Review of a nanobody against RNA-free ribonuclease P

The starting design is a 118-residue nanobody that sits on a mostly helical surface of bacterial RNA-free ribonuclease P, using all three CDRs and one framework residue. All structures and changes in binding described here are computed, and none has been measured.

Target sequence: MNSTKPQPVVLDTSVFSNPAVAEAFGPDAATALDVFVDLARQVDNRATFYMPPSVFAELQTFVDRDRLPSDFQFVLCLKAPTRDEITVPGNYLYELIDDIRTRVDRGLRVAEKAVREVKPSSVEKTITRLRDRYREALRTGLLDSTEDLDVILLAHELGAAVCSADTGLMRWAERIGLRLIEPRALRGILERLSDDNRASNA

Starting nanobody: QVQLVETGGGLVQAGGSLRLSCATSGFTFSRYAMGWYRQAPGKERELVASIFTSGYTRYADSVKGRFTISRDNAKNTISLEMNSLKPDDTAVYYCNILGARGGGLDNWGQGTQVTVSS

Structure prediction before any mutation:
Amino acid sequence: MNSTKPQPVVLDTSVFSNPAVAEAFGPDAATALDVFVDLARQVDNRATFYMPPSVFAELQTFVDRDRLPSDFQFVLCLKAPTRDEITVPGNYLYELIDDIRTRVDRGLRVAEKAVREVKPSSVEKTITRLRDRYREALRTGLLDSTEDLDVILLAHELGAAVCSADTGLMRWAERIGLRLIEPRALRGILERLSDDNRASNA
Amino acid sequence: QVQLVETGGGLVQAGGSLRLSCATSGFTFSRYAMGWYRQAPGKERELVASIFTSGYTRYADSVKGRFTISRDNAKNTISLEMNSLKPDDTAVYYCNILGARGGGLDNWGQGTQVTVSS
Repeated sequence: MNSTKPQPVVLDTSVFSNPAVAEAFGPDAATALDVFVDLARQVDNRATFYMPPSVFAELQTFVDRDRLPSDFQFVLCLKAPTRDEITVPGNYLYELIDDIRTRVDRGLRVAEKAVREVKPSSVEKTITRLRDRYREALRTGLLDSTEDLDVILLAHELGAAVCSADTGLMRWAERIGLRLIEPRALRGILERLSDDNRASNA
Repeated sequence: QVQLVETGGGLVQAGGSLRLSCATSGFTFSRYAMGWYRQAPGKERELVASIFTSGYTRYADSVKGRFTISRDNAKNTISLEMNSLKPDDTAVYYCNILGARGGGLDNWGQGTQVTVSS
């Protein structure tokens, strides 16, 4: 029995752009992507890598289009989730609503504090501080962008693992039962798969 | 273990040329992308040239058009041909696997000194 179907893996931008994680592949996002493509080509029979186009567009803010590896389309499949036809566990919506309510409540507390602290001579400074703190309160949560949602939905659709350095995204993926790959382990996994291919061909 | 031995450095006048070589052992050379790094006094080590297993190359903007990296998988070596050298190229040059912590060890050779006089 041969069960060596390529395993699907969905990536986000943090694998290449987060300095703490990308160091395994290179000192900057462009180099990290190059090294990833170089390794992934060697194991395309063992793993298939996906990225939503919305997430790839985000990656292009870190890596100029002209500096993309010429081979990346052979190893990194750009695929959007089928948003209108995806079935998700009901608990997913419950968690999303709870997260939103928590963020809104934190935003209200920030606004209340600004009102208590405002002085007639400092209104503009108070407004600036309010805006900054409010934005921060709305960012604090498990899932904070539609791009992150695309990663989760695509991984669910494909039965894929998720690999990301974004702790909120990974926490969400875990709660809904998706498989996780630690991004710091990704290079070692690719190297092991490459070694297995060489041993099988010997 | 992983060993990296850089050679070919020296003193050269601005506008001159040098060819560096790196002999490697202790790992499967043909699996890995390789790079040349340099470190000037008081500065952080920086990647200046890369060569991938496909033969594809990349260069830092500061050396593009002047430096050429190459590899020989049969001899487990990489080379850096440096032309039109400038005083700003003065540094100790090192070779290593790209992404030193991910695929290789955090293990550097002694490097080779390149000094470019004006």

Numbering is sequential along each chain and follows no antibody scheme. In CDR1, Arg31 forms a salt bridge with target Asp195, and Tyr32 rests against target Glu191. In CDR2, Phe52 covers target Asp34, Val35 and Asp38, Thr53 hydrogen-bonds to that Asp38, and Arg58 pairs with that Asp34. In CDR3, the backbones of Leu98 and Gly99 hydrogen-bond to target Arg187. Framework Leu47 lies against target Pro27. Each trial mutates the best design so far, called the parent.

The first trial, F52V in CDR2, is predicted to be advantageous. Valine keeps the contacts with target Asp34 and Asp38 but gives up Val35, and binder Arg31 loses a backbone hydrogen bond to target Gln42. In exchange, binder Leu47, Tyr56 and Arg58 gain packing against target Thr31, Asp34 and Ala30, respectively. The smaller side chain may let its neighbours settle closer to the helix. Val52 is carried forward.

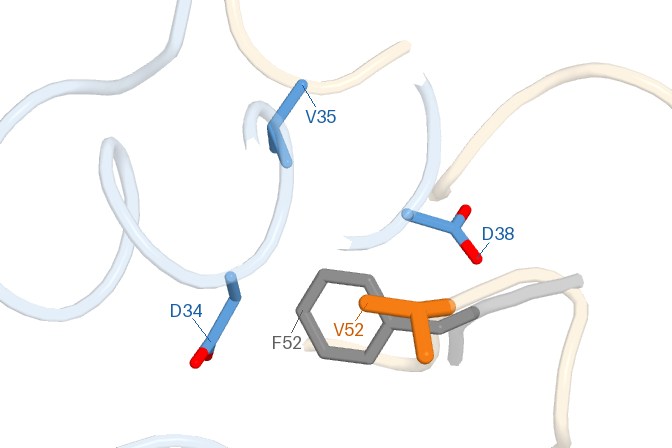
F52V beside target Asp34, Val35 and Asp38, with the old side chain gray, the new one orange and target residues blue. The close-ups each come from a single predicted structure, whose polar contacts are dashed; the discussion ignores those that don't recur across predictions.

A33K in CDR1 ranks far lower. Alanine only grazes target Val35 and Asp38, and with lysine the nanobody cannot be placed reliably. Despite the nearby acid, there is probably too little room for a long side chain.

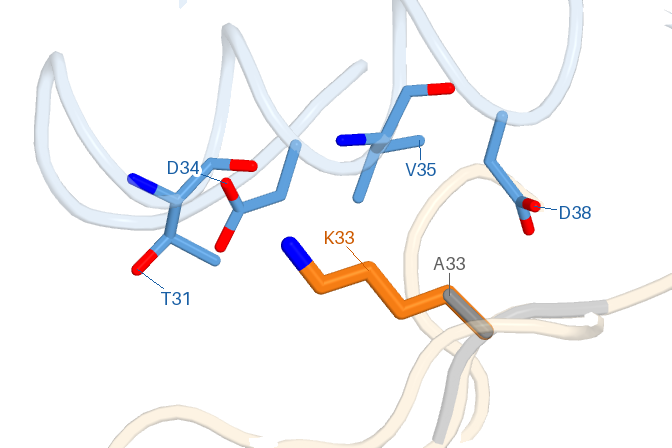
A33K laid onto the parent's pose, near target Thr31, Asp34, Val35 and Asp38.

With G102R in CDR3, the modelled interface deteriorates. Neither residue makes a consistent contact with the target, so the contacts do not explain the result.

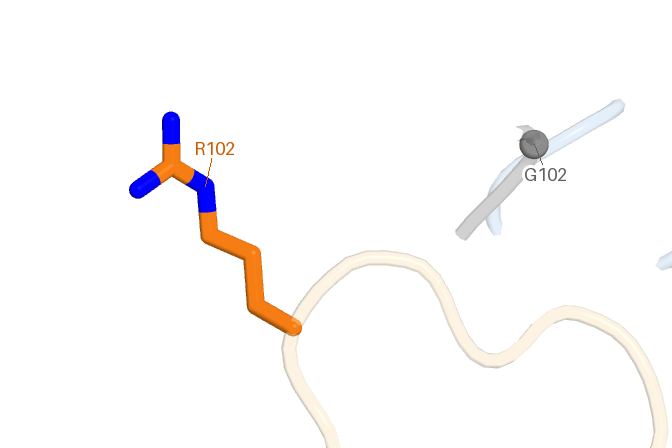
G102R, with the parent laid onto the new pose and no target residue close enough to draw.

R58Y in CDR2 is predicted to be severely damaging. Besides its salt bridge to target Asp34, arginine touches target Ala30 and hydrogen-bonds to the backbone of target Arg67. Tyrosine yields no dependable pose, plausibly because a neutral, rigid ring cannot reproduce this link between helix and loop.

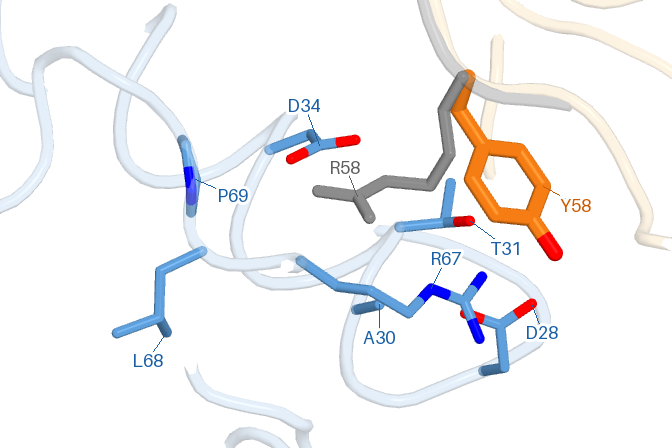
R58Y laid onto the parent's pose, with target residues including Ala30, Asp34 and Arg67.

R58K also ranks far below the parent. Lysine keeps the positive charge, yet the binding mode becomes uncertain. Charge alone therefore seems insufficient: arginine's broad guanidinium group can donate hydrogen bonds to well-separated partners, here target Asp34 and the Arg67 backbone, which a single amine may not span.

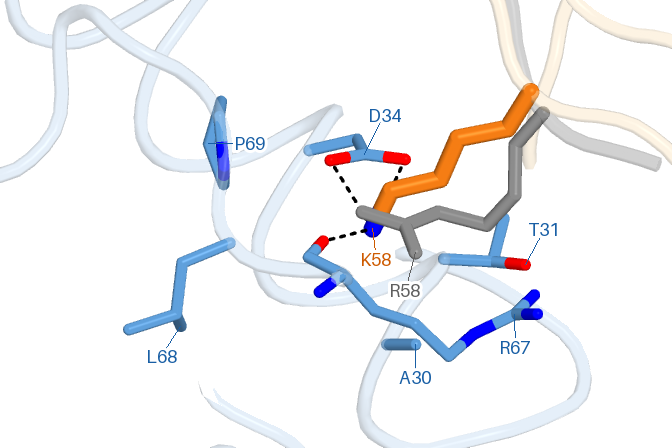
R58K among target residues including Ala30, Asp34 and Arg67.

R31W in CDR1 is predicted to be highly damaging. Arginine pairs with target Asp195 and lies along target Arg198 despite their like charges, whereas the tryptophan variant has no well-defined placement. The missing salt bridge and the added bulk may both contribute.

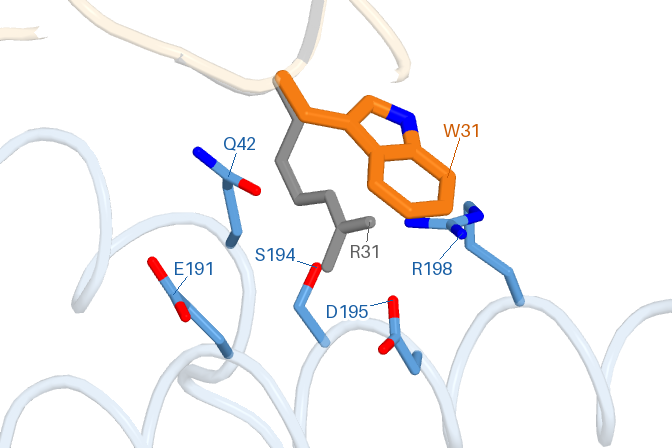
R31W laid onto the parent's pose, with target residues including Gln42, Asp195 and Arg198.

With T53L in CDR2, the modelled interface deteriorates sharply. In the parent, threonine hydrogen-bonds to target Asp38 and Arg41, and its backbone also engages Asp38. Leucine has no hydroxyl to offer these charged partners, which may be why no convincing complex emerges.

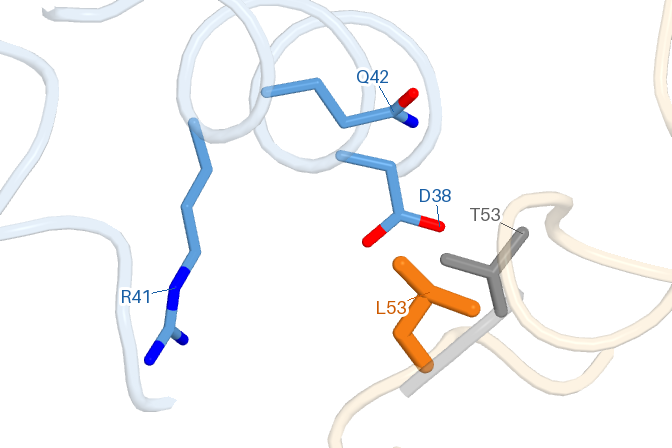
T53L beside target Asp38, Arg41 and Gln42.

G99S in CDR3 ranks much lower. Serine gains a hydrogen bond to the backbone of target Glu23, but glycine's backbone bond to target Arg187 disappears, as does the packing of binder Leu47 against target Thr31. Even a small side chain appears to disturb how this loop sits.

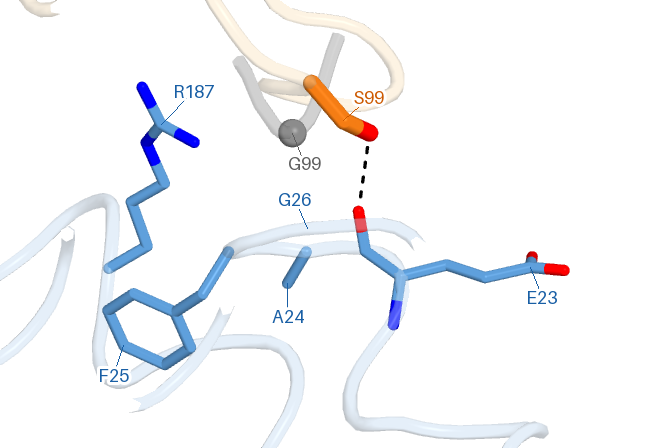
G99S near target Glu23 to Gly26 and Arg187.

With Y56F in CDR2, the modelled interface improves. The ring stays against target Asp34 and Pro69 and adds Leu68, although binder Gly99 loses its backbone bond to target Arg187. Removing the hydroxyl may let the ring fit more snugly against the nonpolar parts of this target loop. Phe56 joins Val52 in the parent.

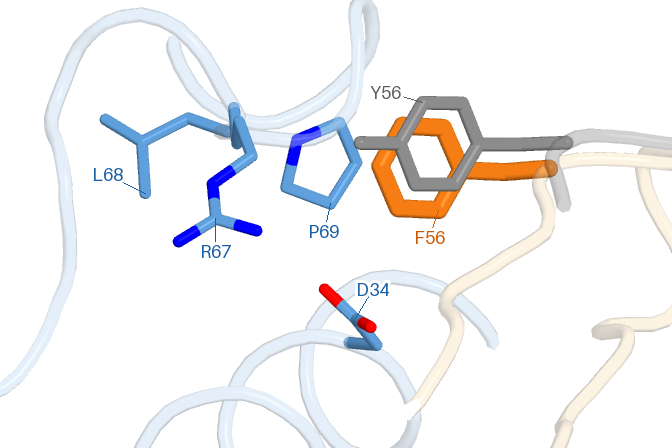
Y56F beside target Asp34, Arg67, Leu68 and Pro69.

R101P in CDR3 ranks higher. Arginine has no persistent partner, while proline rests against target Arg187, and binder Ala100 gains a backbone-to-backbone hydrogen bond with target Ala24. The benefit could come from a reshaped loop or from removing a positive charge near that target arginine. Pro101 is kept alongside Val52 and Phe56.

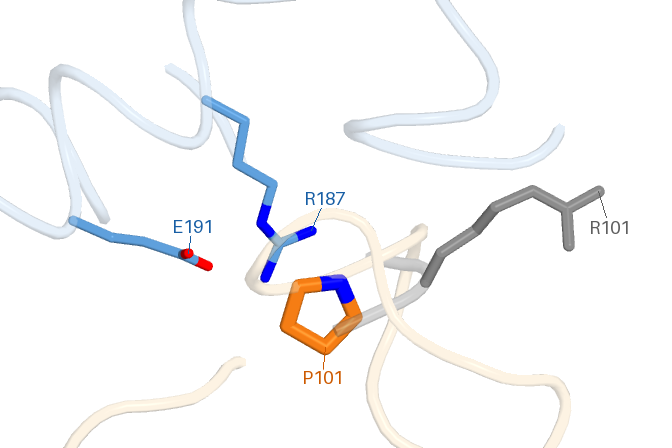
R101P near target Arg187 and Glu191, with the earlier binder laid onto the new pose.

R31Y is predicted to be strongly damaging. Tyrosine cannot replace the salt bridge to target Asp195, and the nanobody's position becomes unreliable. Together with the tryptophan result, this suggests that aromatic bulk suits the site poorly.

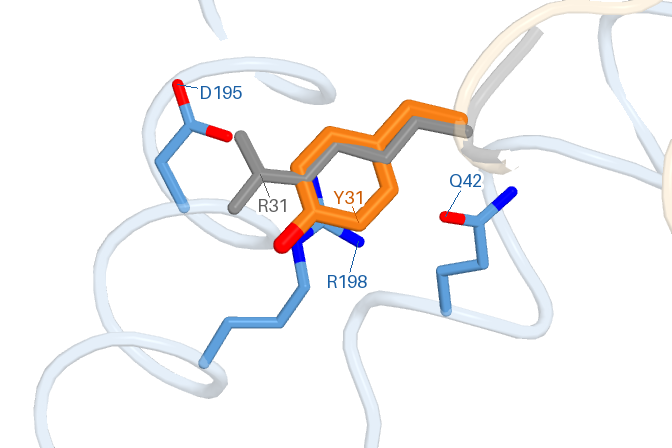
R31Y laid onto the parent's pose, near target Gln42, Asp195 and Arg198.

T53L, now tried on the updated parent, ranks lower. This time a pose holds: leucine keeps the backbone bond and packing with target Asp38 but loses the side-chain hydrogen bonds to Asp38 and Arg41. That points to the threonine hydroxyl as the useful feature.

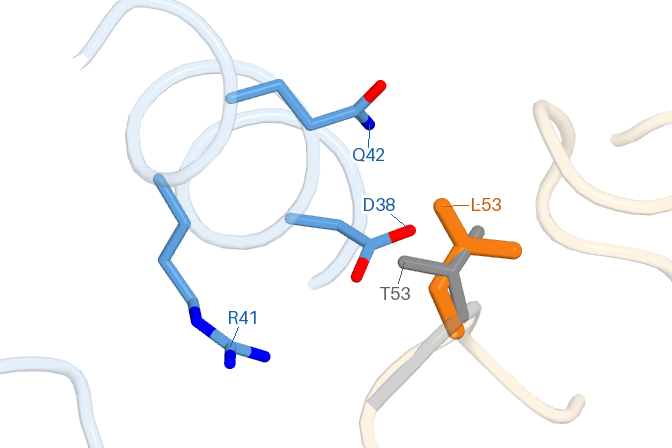
T53L in the updated parent, beside target Asp38, Arg41 and Gln42.

P101G is predicted to be tolerated, ranking about level with the parent. Glycine only brushes target Arg187 and Glu191, while binder Leu105 picks up a contact with target Glu23. Since flexible glycine does about as well as rigid proline, the earlier gain probably owes more to removing arginine than to stiffening the loop. Pro101 stays.

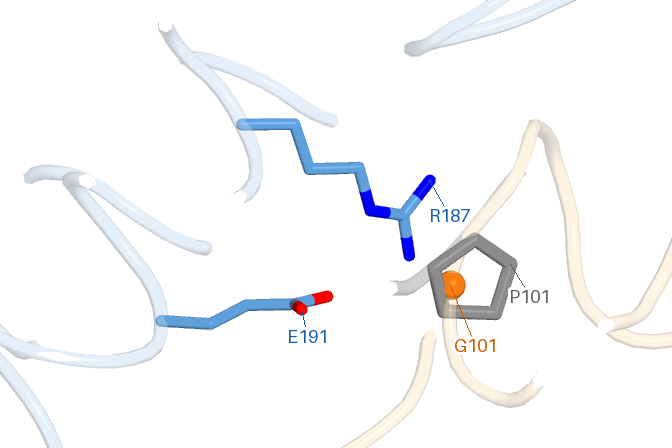
P101G near target Arg187 and Glu191.

G99V makes the modelled interface deteriorate greatly. Both residues make only glancing contact around target Glu23, Gly26 and Arg187, but with valine the flanking backbone bonds are lost, from binder Leu98 to target Arg187 and from binder Ala100 to target Ala24. As with serine, the loop seems to need glycine's small size or backbone freedom.

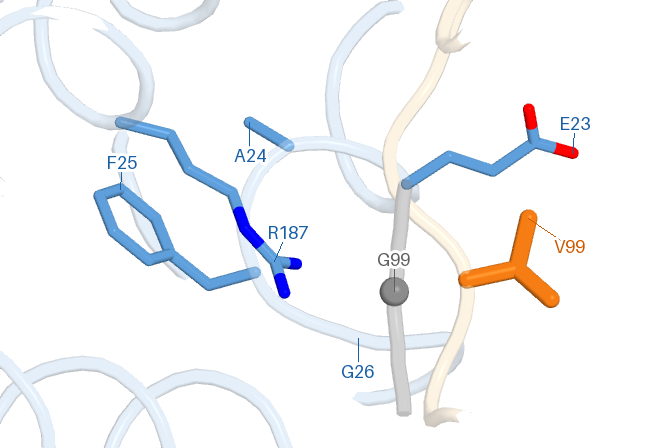
G99V near target Glu23 to Gly26 and Arg187.

R31N ranks lower than the parent. The shorter, neutral asparagine loses the salt bridge to target Asp195 and scarcely reaches target Arg198. The penalty is milder than with either aromatic residue, consistent with one cost for losing the charge and another for adding a ring.

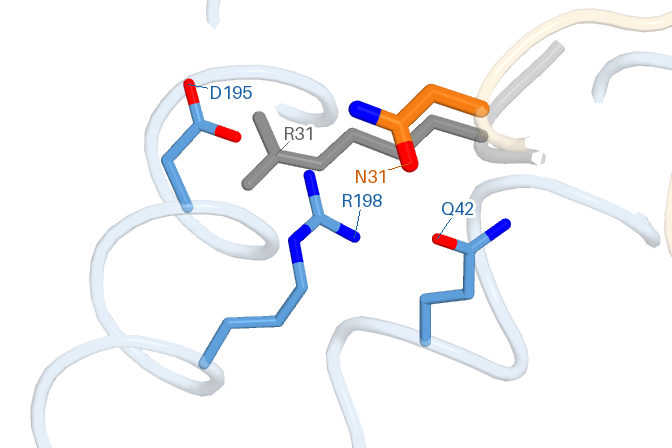
R31N near target Gln42, Asp195 and Arg198.

F56W leaves the ranking essentially unchanged. Tryptophan keeps phenylalanine's current packing against target Asp34, Arg67, Leu68 and Pro69 and adds a hydrogen bond to Asp34. The new bond brings no clear benefit, perhaps because it replaces bonds to water, and Phe56 is retained.

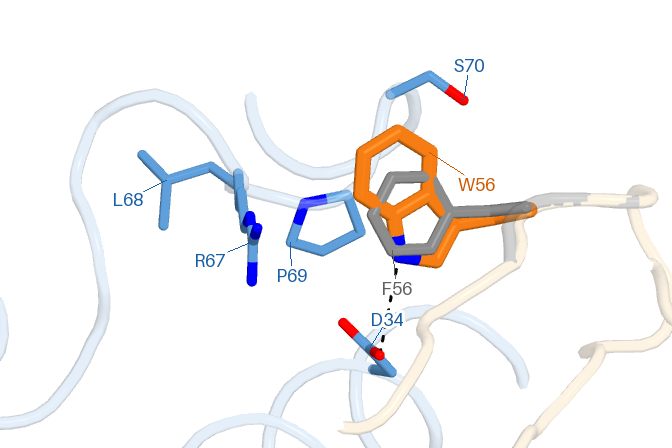
F56W beside target Asp34 and Arg67 to Ser70.

R58A is predicted to be very damaging. Alanine can supply neither the salt bridge to target Asp34 nor the side-chain bond to the target Arg67 backbone, and no trustworthy pose results. Since a small residue fails too, lost arginine interactions explain this position better than crowding does.

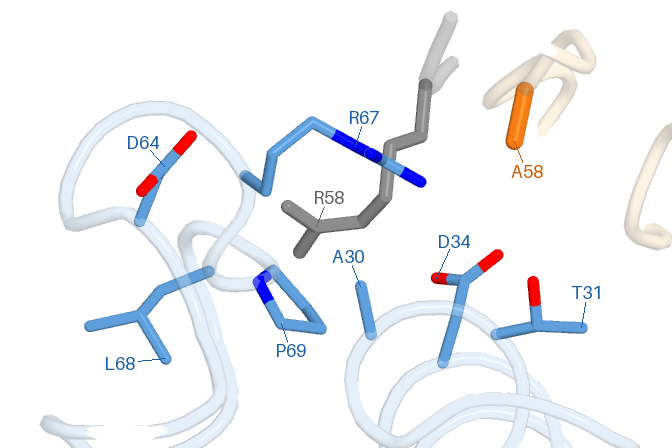
R58A among target residues including Ala30, Asp34 and Arg67.

L98I in CDR3 is predicted to be tolerated, with no clear change in rank. Isoleucine preserves the packing against target Val35 and the backbone bond to target Arg187, and also reaches target Thr31. Binder Arg31 regains its backbone bond to target Gln42. These added contacts give no evident advantage, so Leu98 stays.

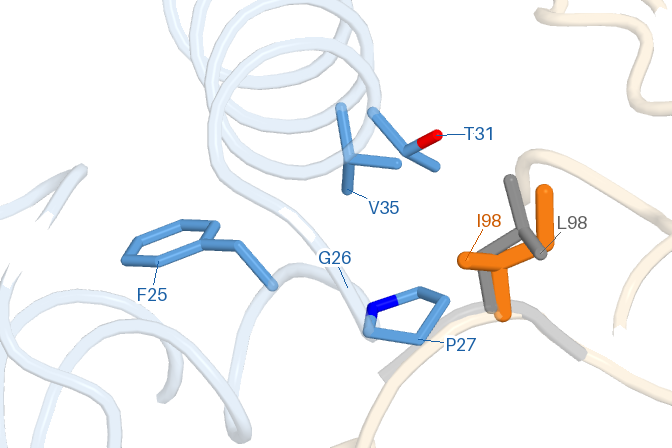
L98I near target Phe25, Gly26, Pro27, Thr31 and Val35.

The best design overall is F52V/Y56F/R101P, which ranks far above the start and has a confidently predicted interface.

Final nanobody: QVQLVETGGGLVQAGGSLRLSCATSGFTFSRYAMGWYRQAPGKERELVASIVTSGFTRYADSVKGRFTISRDNAKNTISLEMNSLKPDDTAVYYCNILGAPGGGLDNWGQGTQVTVSS

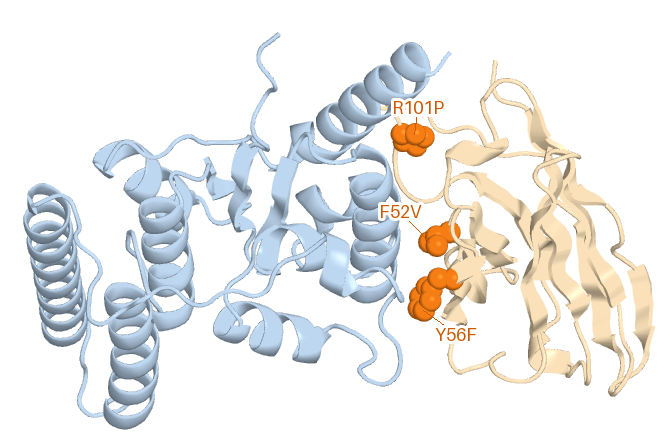
The whole final complex, with the target pale blue, the binder pale orange and the F52V/Y56F/R101P side chains as orange spheres.

The predictions favor a binder that meets this target's aspartates with specific polar partners: Arg58 for target Asp34, Arg31 for target Asp195, and the Thr53 hydroxyl for target Asp38 and nearby Arg41. The backbones of binder Thr53 and Ser54 also hold that Asp38. Around these anchors, the binder does best with compact valine at 52, phenylalanine or tryptophan at 56 against the target's Arg67 to Pro69 loop, and leucine or isoleucine at 98 against target Val35.

CDR3 works largely through its backbone, with Leu98, Ala100 and Gly102 bonding to target Arg187, Ala24 and Glu191, respectively. Here the predictions favor glycine at 99 and proline or glycine at 101. They argue against arginine at binder positions 101 and 102, lysine at 33, leucine at 53, a side chain at 99, and replacing either anchoring arginine, even with lysine in the case of Arg58.